Mutational analysis of a minibinder against a bacterial reactive intermediate/imine deaminase

The target was a bacterial reactive intermediate/imine deaminase with the sequence: MEHRSPPASPALPFNDAVRSGDMRYVAGHLGIDPKTGSVPSDPEAEARLLMGAVQRTLERAGFTMDDFVSVTVYCTDLGLYDAFNKIYAGYFHGPHPARAFIGVGELLRGARFEVQGVAQKTARH

The starting design was a 63-residue minibinder with the sequence: SKINIEDLSDAELNFLLIIYLMQKNGGKIPFPKKNPDGGVDIVLTEKQYKQAKKELKEYLKKQ

The site lay largely on the target's β-strands. The binder's first helix rested across them, with A11 against target Q116 and G117, E12 hydrogen-bonded to target Y25, and N14 to target T72 and Y74. Further along, F15 covered target V69 and S70, and I18 met target A98 to A100. Binder V40 to E46 paired with the backbone of target R99 to G103, while D41 formed a salt bridge with target R99 and a hydrogen bond with target Y81. From the second helix, binder Y49 reached target Y74 and I102.

Effects on binding were inferred by assessing the interfaces of predicted complexes, so structures and outcomes alike were computed, not measured. Each trial mutated the best binder so far, termed the parent sequence.

1. I19T+K34H+T45I was predicted to bind far worse than the starting design. Binder T19 gained a contact with target F14, H34 grazed target Y81, and position 45 stayed at the fringe of target L78 and G103. The binder shifted on the target, but these local contacts did not explain so large a decline.

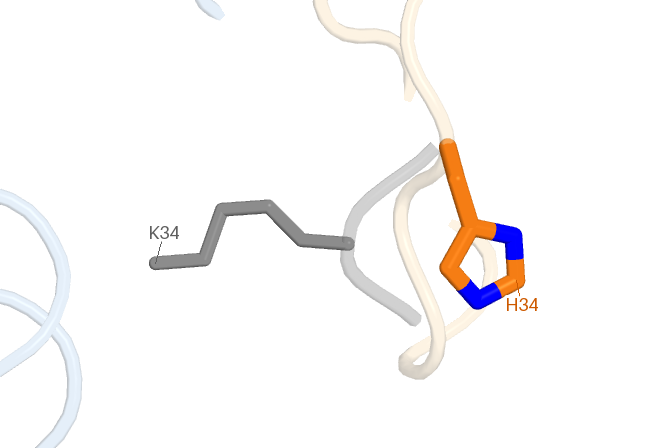
K34H, with the old binder laid onto the new pose, the old side chain gray and the new one orange; target residues, otherwise blue, are too distant to be drawn. Throughout, dashed lines are the polar contacts of just the one model drawn; the discussion ignores those that don't recur across predictions.

2. A11V+E12Q+V43I was predicted to improve binding and became the parent sequence. Binder V11 lost alanine's backbone hydrogen bond to target Q116 but extended its packing to target Y25, against which Q12 still rested without glutamate's hydrogen bond. I43 kept target Y81 and released F101. In the shifted pose, binder F15 gained target A17 and M23 and I19 gained target F14, while N14 lost its hydrogen bond to target T72 and I18 left target A98. Broader nonpolar contact probably outweighed the lost hydrogen bonds, although no mutation could be credited alone.

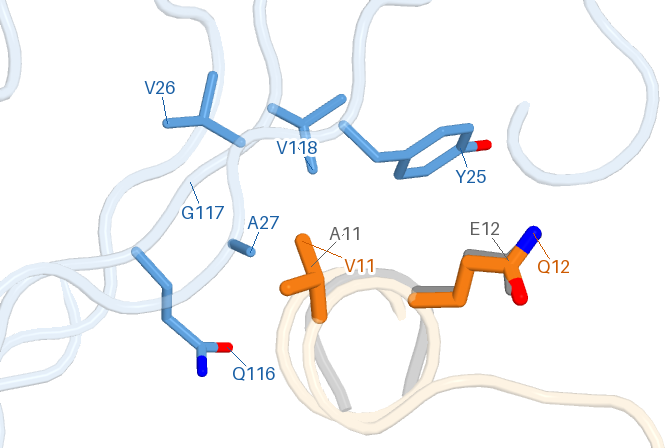
A11V+E12Q beside target Y25, Q116, G117 and V118, with the old binder laid onto the new pose.

3. I19V+P32M+V40I was predicted to be neutral, and the parent sequence was retained. Binder positions 3 and 19 both lost target F14, and M32 gave up proline's faint contacts with target M23, V69 and Q120, suggesting that these were dispensable. I40 preserved the main-chain hydrogen bond to target R99, as might be expected of another β-branched residue.

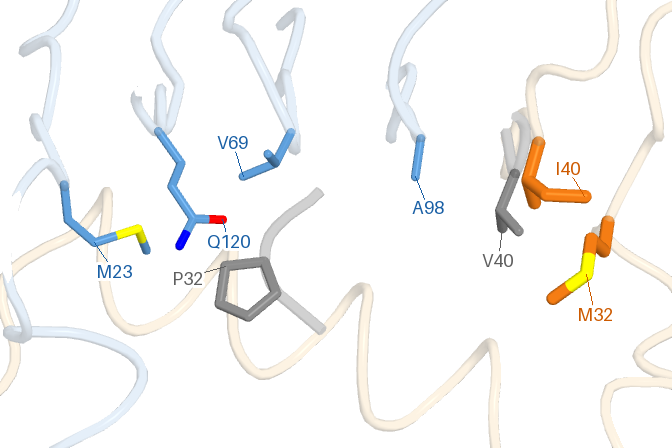
P32M+V40I with target M23, V69, A98 and Q120.

4. L8D+D41P+I42V came out far behind in the prediction. Binder D8 lost leucine's packing against target V18. P41 still touched target R99 but formed neither the salt bridge nor the hydrogen bond to target Y81. The pose moved, and binder V40 lost its backbone pairing, although V42 stayed paired. Proline lacks an amide hydrogen and fits strands poorly, so it may have disturbed the backbone as well as removing the charge.

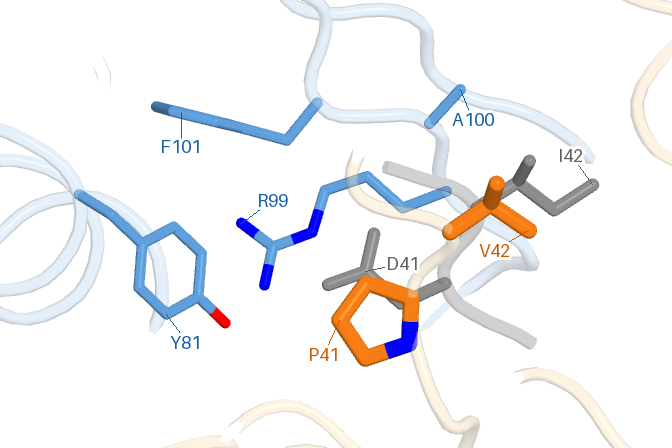
D41P+I42V alongside target Y81, R99, A100 and F101.

5. M22I+P32I+K34R+L44M was predicted to be tolerated, with no advantage over the parent sequence, and was not kept. Binder M44 maintained the strand pairing and added a contact with target I102, whereas R34 lost lysine's hydrogen bond to the backbone of target D66. I22 remained marginal to target A98, and I32 had no stable partner. The gains and losses were either minor or offset each other.

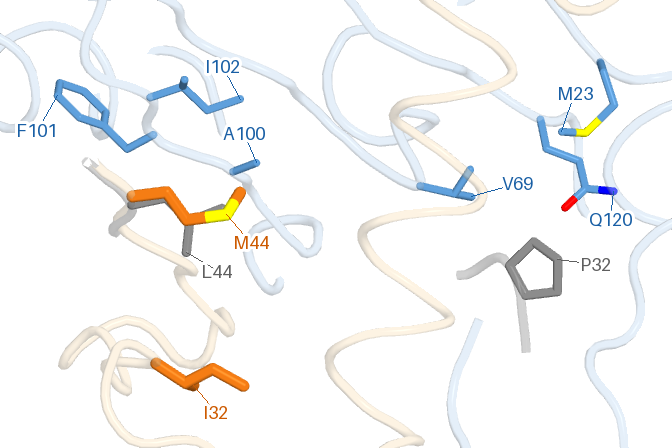
P32I+L44M with target M23, V69, F101, I102 and Q120.

6. D41N+I42W+L44Y was predicted to impair binding. Binder N41 hydrogen-bonded to target Y81 and R99, but a neutral amide could not reproduce aspartate's salt bridge. W42 and Y44 kept their backbone pairing, and Y44 reached target I102. Either the missing charge or the added aromatic bulk along the strand could have been responsible.

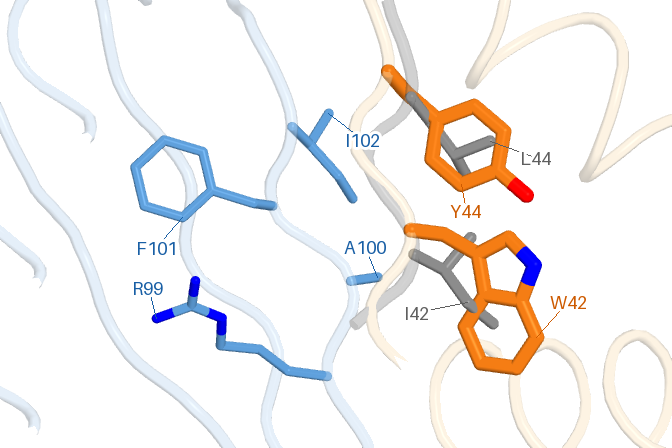
I42W+L44Y along target R99 to I102.

7. D10A+F15L+I29A+V40L was predicted to be deleterious. Binder F15 had spanned target A17, M23, V69, S70 and V118, whereas leucine retained only V118; binder I18 also lost target R99. Contacts at the other mutated positions were unchanged. The likeliest cause was that leucine could not cover this broad, mostly nonpolar patch as the aromatic ring had.

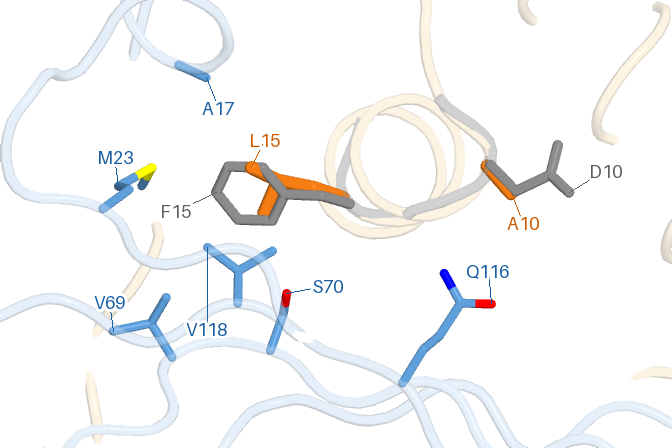
D10A+F15L with target A17, M23, V69, S70, Q116 and V118.

8. With S1A+I3M+I18M+L44W, the design was predicted to bind much worse. Binder M18 added target A98, and W44 lay against target A100 and I102. However, the pose shifted, binder positions 3 and 59 left target F14, and A1 lost serine's glancing contacts. Accommodating the large indole may have displaced the binder, in which case the new contacts came at the expense of overall fit.

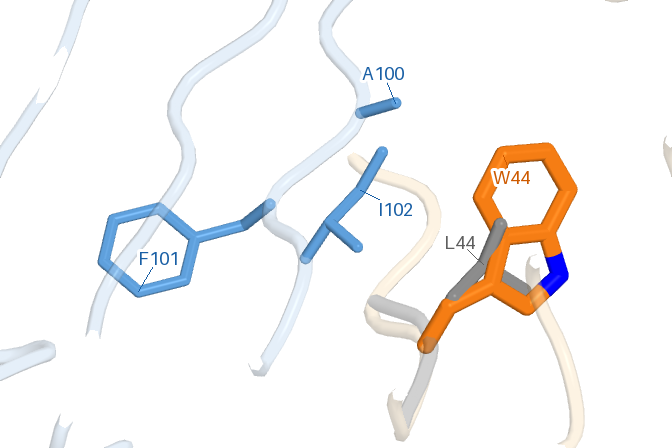
L44W beside target A100, F101 and I102.

9. D10G+L16F+Y59F+L60Y came out behind the parent sequence in the prediction. Binder F16 kept target F14 but lost V18, and positions 59 and 60 both disengaged from target F14. As the binder moved, its F15 exchanged target A17 and M23 for F14. Rearrangement of this hydrophobic cluster plausibly explained the result, though glycine may also have weakened the first helix.

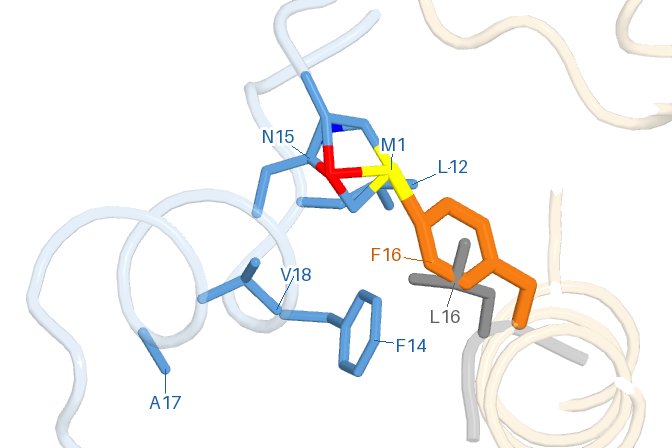
L16F among target L12, F14, N15, A17 and V18.

10. L8F+Q23S+V40S+L44R was predicted to be severely damaging. Binder F8 lost target V18, as aspartate had in trial 4, suggesting that this position depended on shape as well as hydrophobicity. S23 lost glutamine's packing and hydrogen bond at the backbone of target P10, and S40 no longer paired with target R99. R44 stayed paired but brought a charged side chain against the nonpolar target I102.

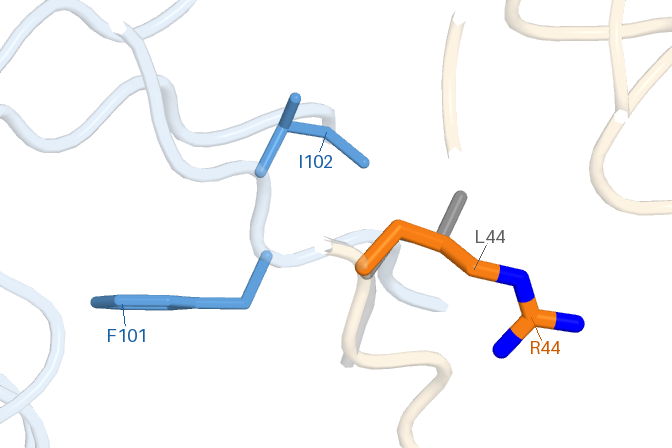
L44R next to target F101 and I102.

11. F15V+Q23W+P32Y+V40K was predicted to impair binding greatly. Of the patch covered by phenylalanine, binder V15 held only target V118. W23 traded target P10 for a slight touch on L12, K40 lost the backbone hydrogen bond to target R99, and Y32 found no lasting contact. Weakening the helix and the strand pairing together probably accounted for the size of the effect.

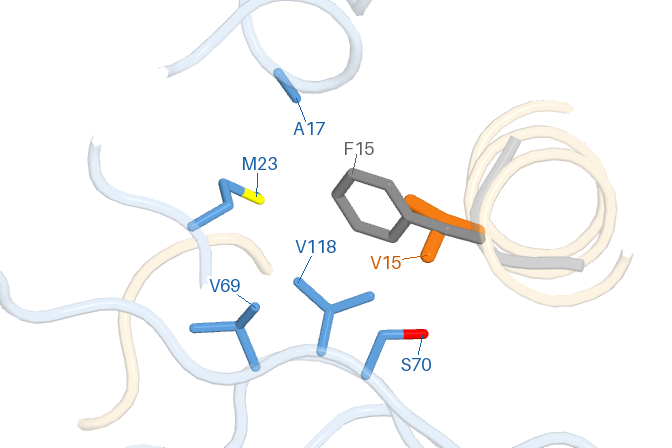
F15V facing target A17, M23, V69, S70 and V118.

12. The prediction placed S1R+F15V+I18V+I29P far behind the parent sequence. Binder V15 only brushed target S70 and V118, and V18 fell short of isoleucine's packing against target R99 and A100. Positions 1 and 29 remained peripheral. Binder N14 lost a hydrogen bond to target Q116, while D37 gained one to target H96. The shorter side chains, which also favor helices less, probably left the helix face underpacked.

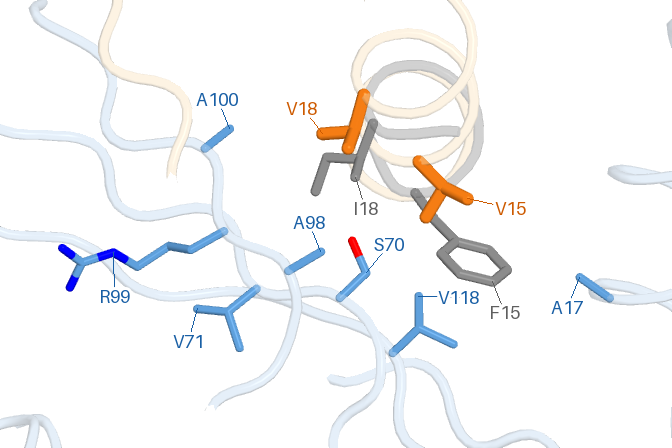
F15V+I18V with target A17, S70, A98, R99, A100 and V118.

13. I18V+K33W+G38L+I42W was predicted to bind worse. Binder V18 again made only weak contacts, this time with the binder's F15 intact. W33 gained packing against target M23, L38 skimmed target H96, and W42 kept the strand paired. The result was consistent with a need for isoleucine's reach at position 18, but I42W had also been present in trial 6 and could have contributed.

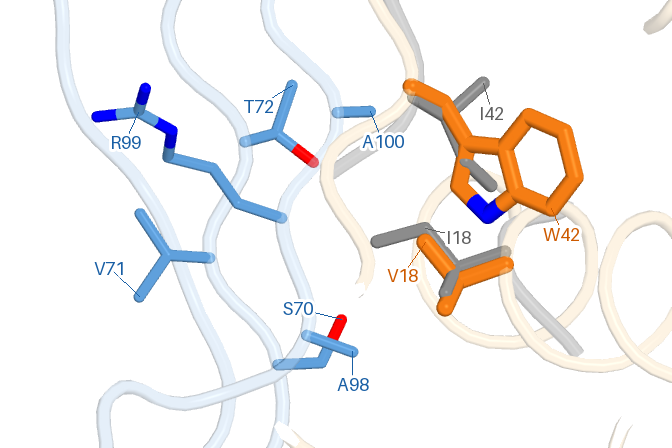
I18V+I42W near target S70 to T72 and A98 to A100.

14. F15M+Y20L+I29V was predicted to be deleterious. Binder M15 retained target M23, S70 and V118, more of the patch than leucine or valine had, but missed target A17 and V69. Binder positions 3 and 20 lost touch with target F14, and D37 gained a hydrogen bond to target H96. A flexible hydrophobic chain thus appeared to be an incomplete substitute for the ring.

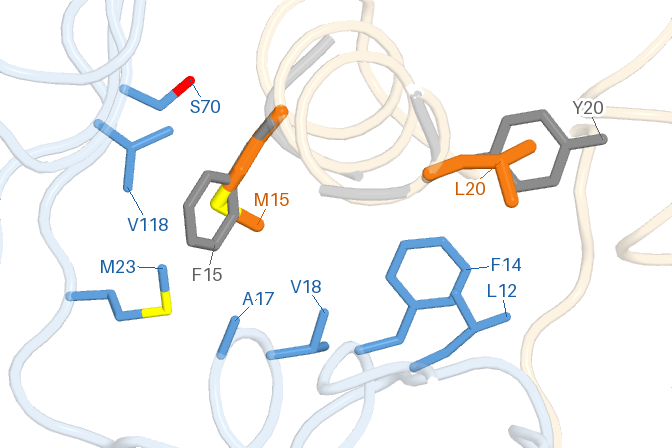
F15M+Y20L with target F14, A17, M23, S70 and V118.

15. N14Y+P32F+D41V+E46Q came out far behind in the prediction. No reliable binding arrangement emerged, so new contacts could not be assigned. In the parent sequence, binder N14 sat against target T72 and hydrogen-bonded to target Y74 and Q116, a setting probably too confined for tyrosine. Valine at position 41 also lacked the carboxylate that had engaged target Y81 and R99.

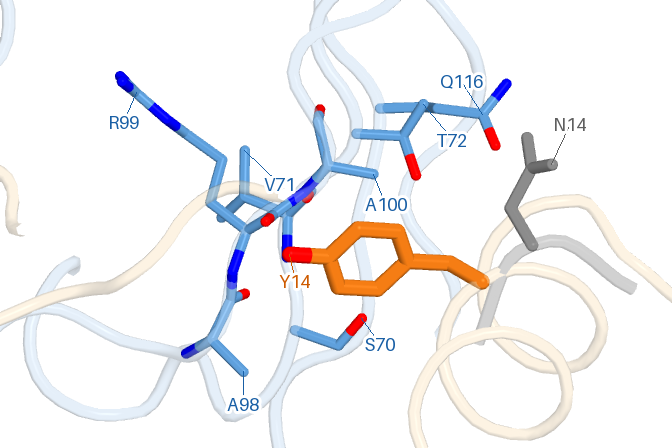
N14Y near target S70, T72, A100 and Q116, with the variant laid onto the earlier design's pose.

16. V11A+Q12F+I43Q was predicted to be strongly deleterious. Neither the restored A11 nor F12 of the binder packed against target Y25, the phenyl ring lying instead on target M23 and V118. Q43 made only light contact with target Y81. In the altered pose, binder N14 and I18 recovered starting contacts, but F15 lost target V118, and I19 and Y59 lost target F14. The new ring may have competed with binder F15 for the same surface.

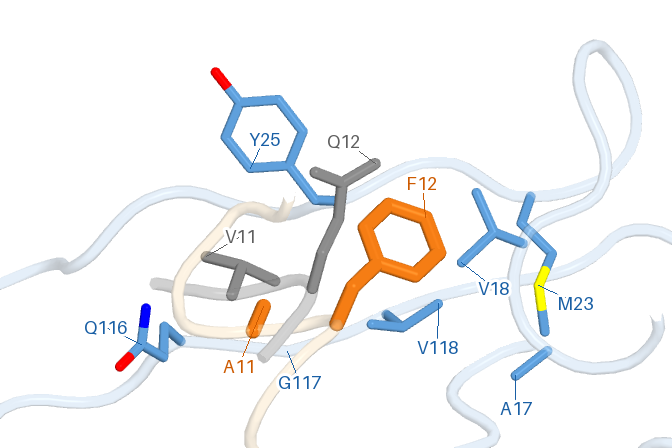
V11A+Q12F beside target M23, Y25, Q116, G117 and V118.

17. For Q12T+M22Y+Q23N+I42M, binding was predicted to be far worse. Binder T12 scarcely reached target Y25, and N23, a methylene shorter than glutamine, lost target P10. Y22 made no stable contact, while M42 stayed paired. Binder L8 replaced I19 and Y59 against target F14, with Y59 moving to target L12. Shortening the polar side chains may have loosened the helix, although their effects were not isolated.

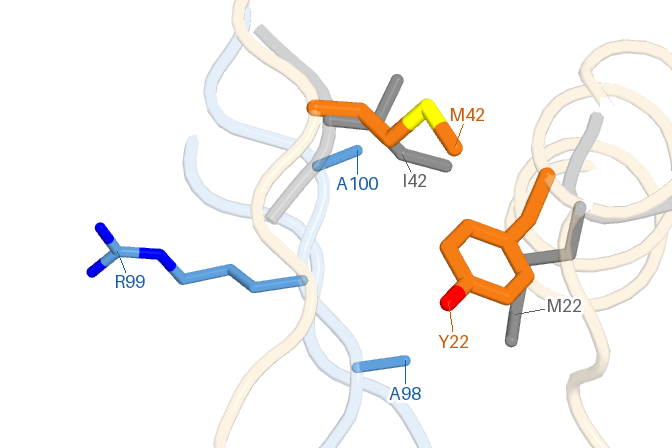
M22Y+I42M with target A98, R99 and A100.

18. I19L+M22I+N35D+G39A was predicted to be beneficial and became the parent sequence. Binder A39 packed against target H96, which glycine had only grazed. L19 left target F14 for a light contact with A17, and I22 and D35 remained marginal. Elsewhere, binder F31 settled onto target A17 and M23, and K34 gained a hydrogen bond to the backbone of target F68. A better-seated loop, perhaps stiffened by replacing glycine, was a plausible explanation, but the gain belonged to the mutations as a set.

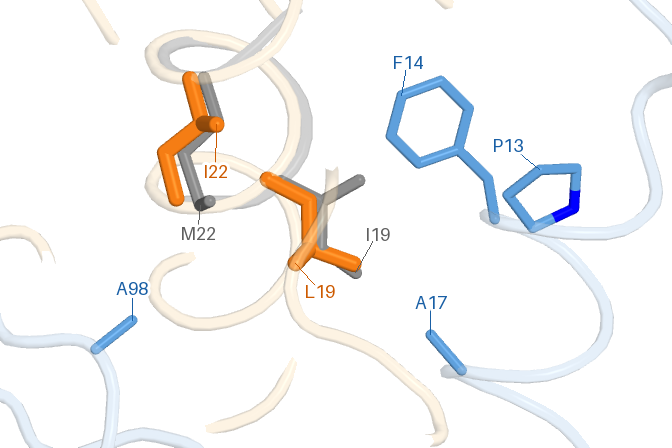
I19L+M22I with target P13, F14, A17 and A98.

19. V11F+L16W+D41W+Y59V was predicted to bind far worse than the new parent sequence. The variant could not be placed on the target with confidence. Previously, binder V11 had fitted against target Y25, Q116 and G117, L16 and Y59 had shared target F14, and D41 had bridged to target R99. Large aromatic residues probably overfilled these positions, in addition to removing the salt bridge.

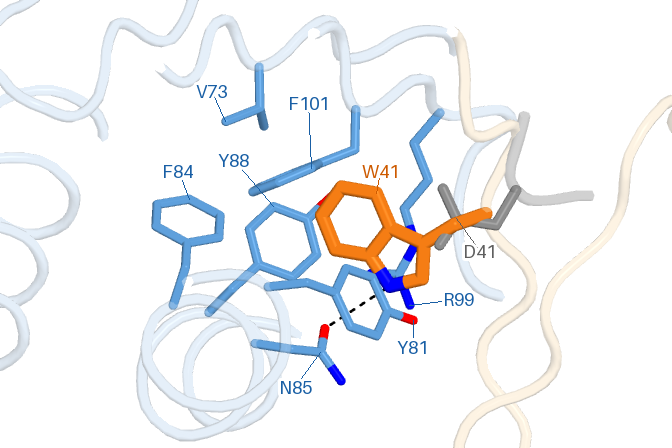
D41W among target Y81, F84, N85, R99 and F101.

The best design carried A11V+E12Q+V43I from trial 2 and I19L+M22I+N35D+G39A from trial 18. Its interface was modelled with confidence, and it was predicted to bind better than the starting design. Its sequence was: SKINIEDLSDVQLNFLLILYLIQKNGGKIPFPKKDPDGAVDIILTEKQYKQAKKELKEYLKKQ

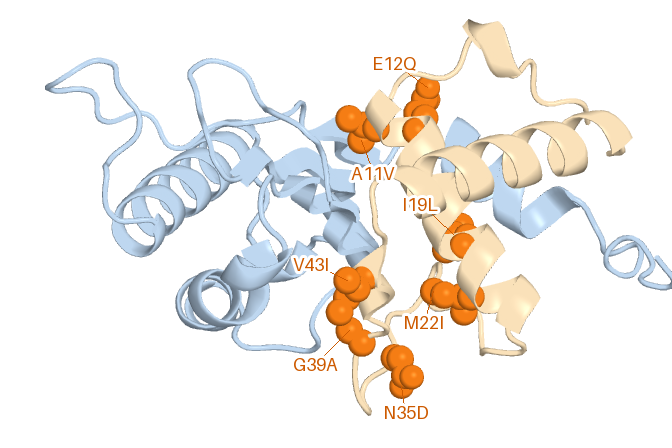
The final complex, with the target pale blue, the binder pale orange and the side chains that differ from the start shown as orange spheres.

Since mutations were always combined, preferences at single positions remained inferences. The predictions favored a closely fitted helix, with phenylalanine at binder position 15 spanning the patch around target M23 and V118, and isoleucine at 18 against target R99 and A100. Binder V11 and Q12 covered target Y25, and the small polar N14 hydrogen-bonded to target Y74 and Q116. Leucines at 8 and 16 and tyrosine at 59 suited the hydrophobic surface of target F14 and V18, while binder Y49, never varied, met target Y74 and I102.

The predictions also favored an intact strand paired with target R99 to G103, with valine or isoleucine at binder position 40, aspartate at 41 for target R99 and Y81, isoleucine at 43 and leucine or methionine at 44. The preceding loop was best seated with binder F31, K34 and A39 against the target. They disfavored sets that shortened binder F15 or I18, removed the charge of D41, replaced Q23, put proline in the strand, or introduced bulky aromatic residues at 11, 12, 14, 16, 42 or 44.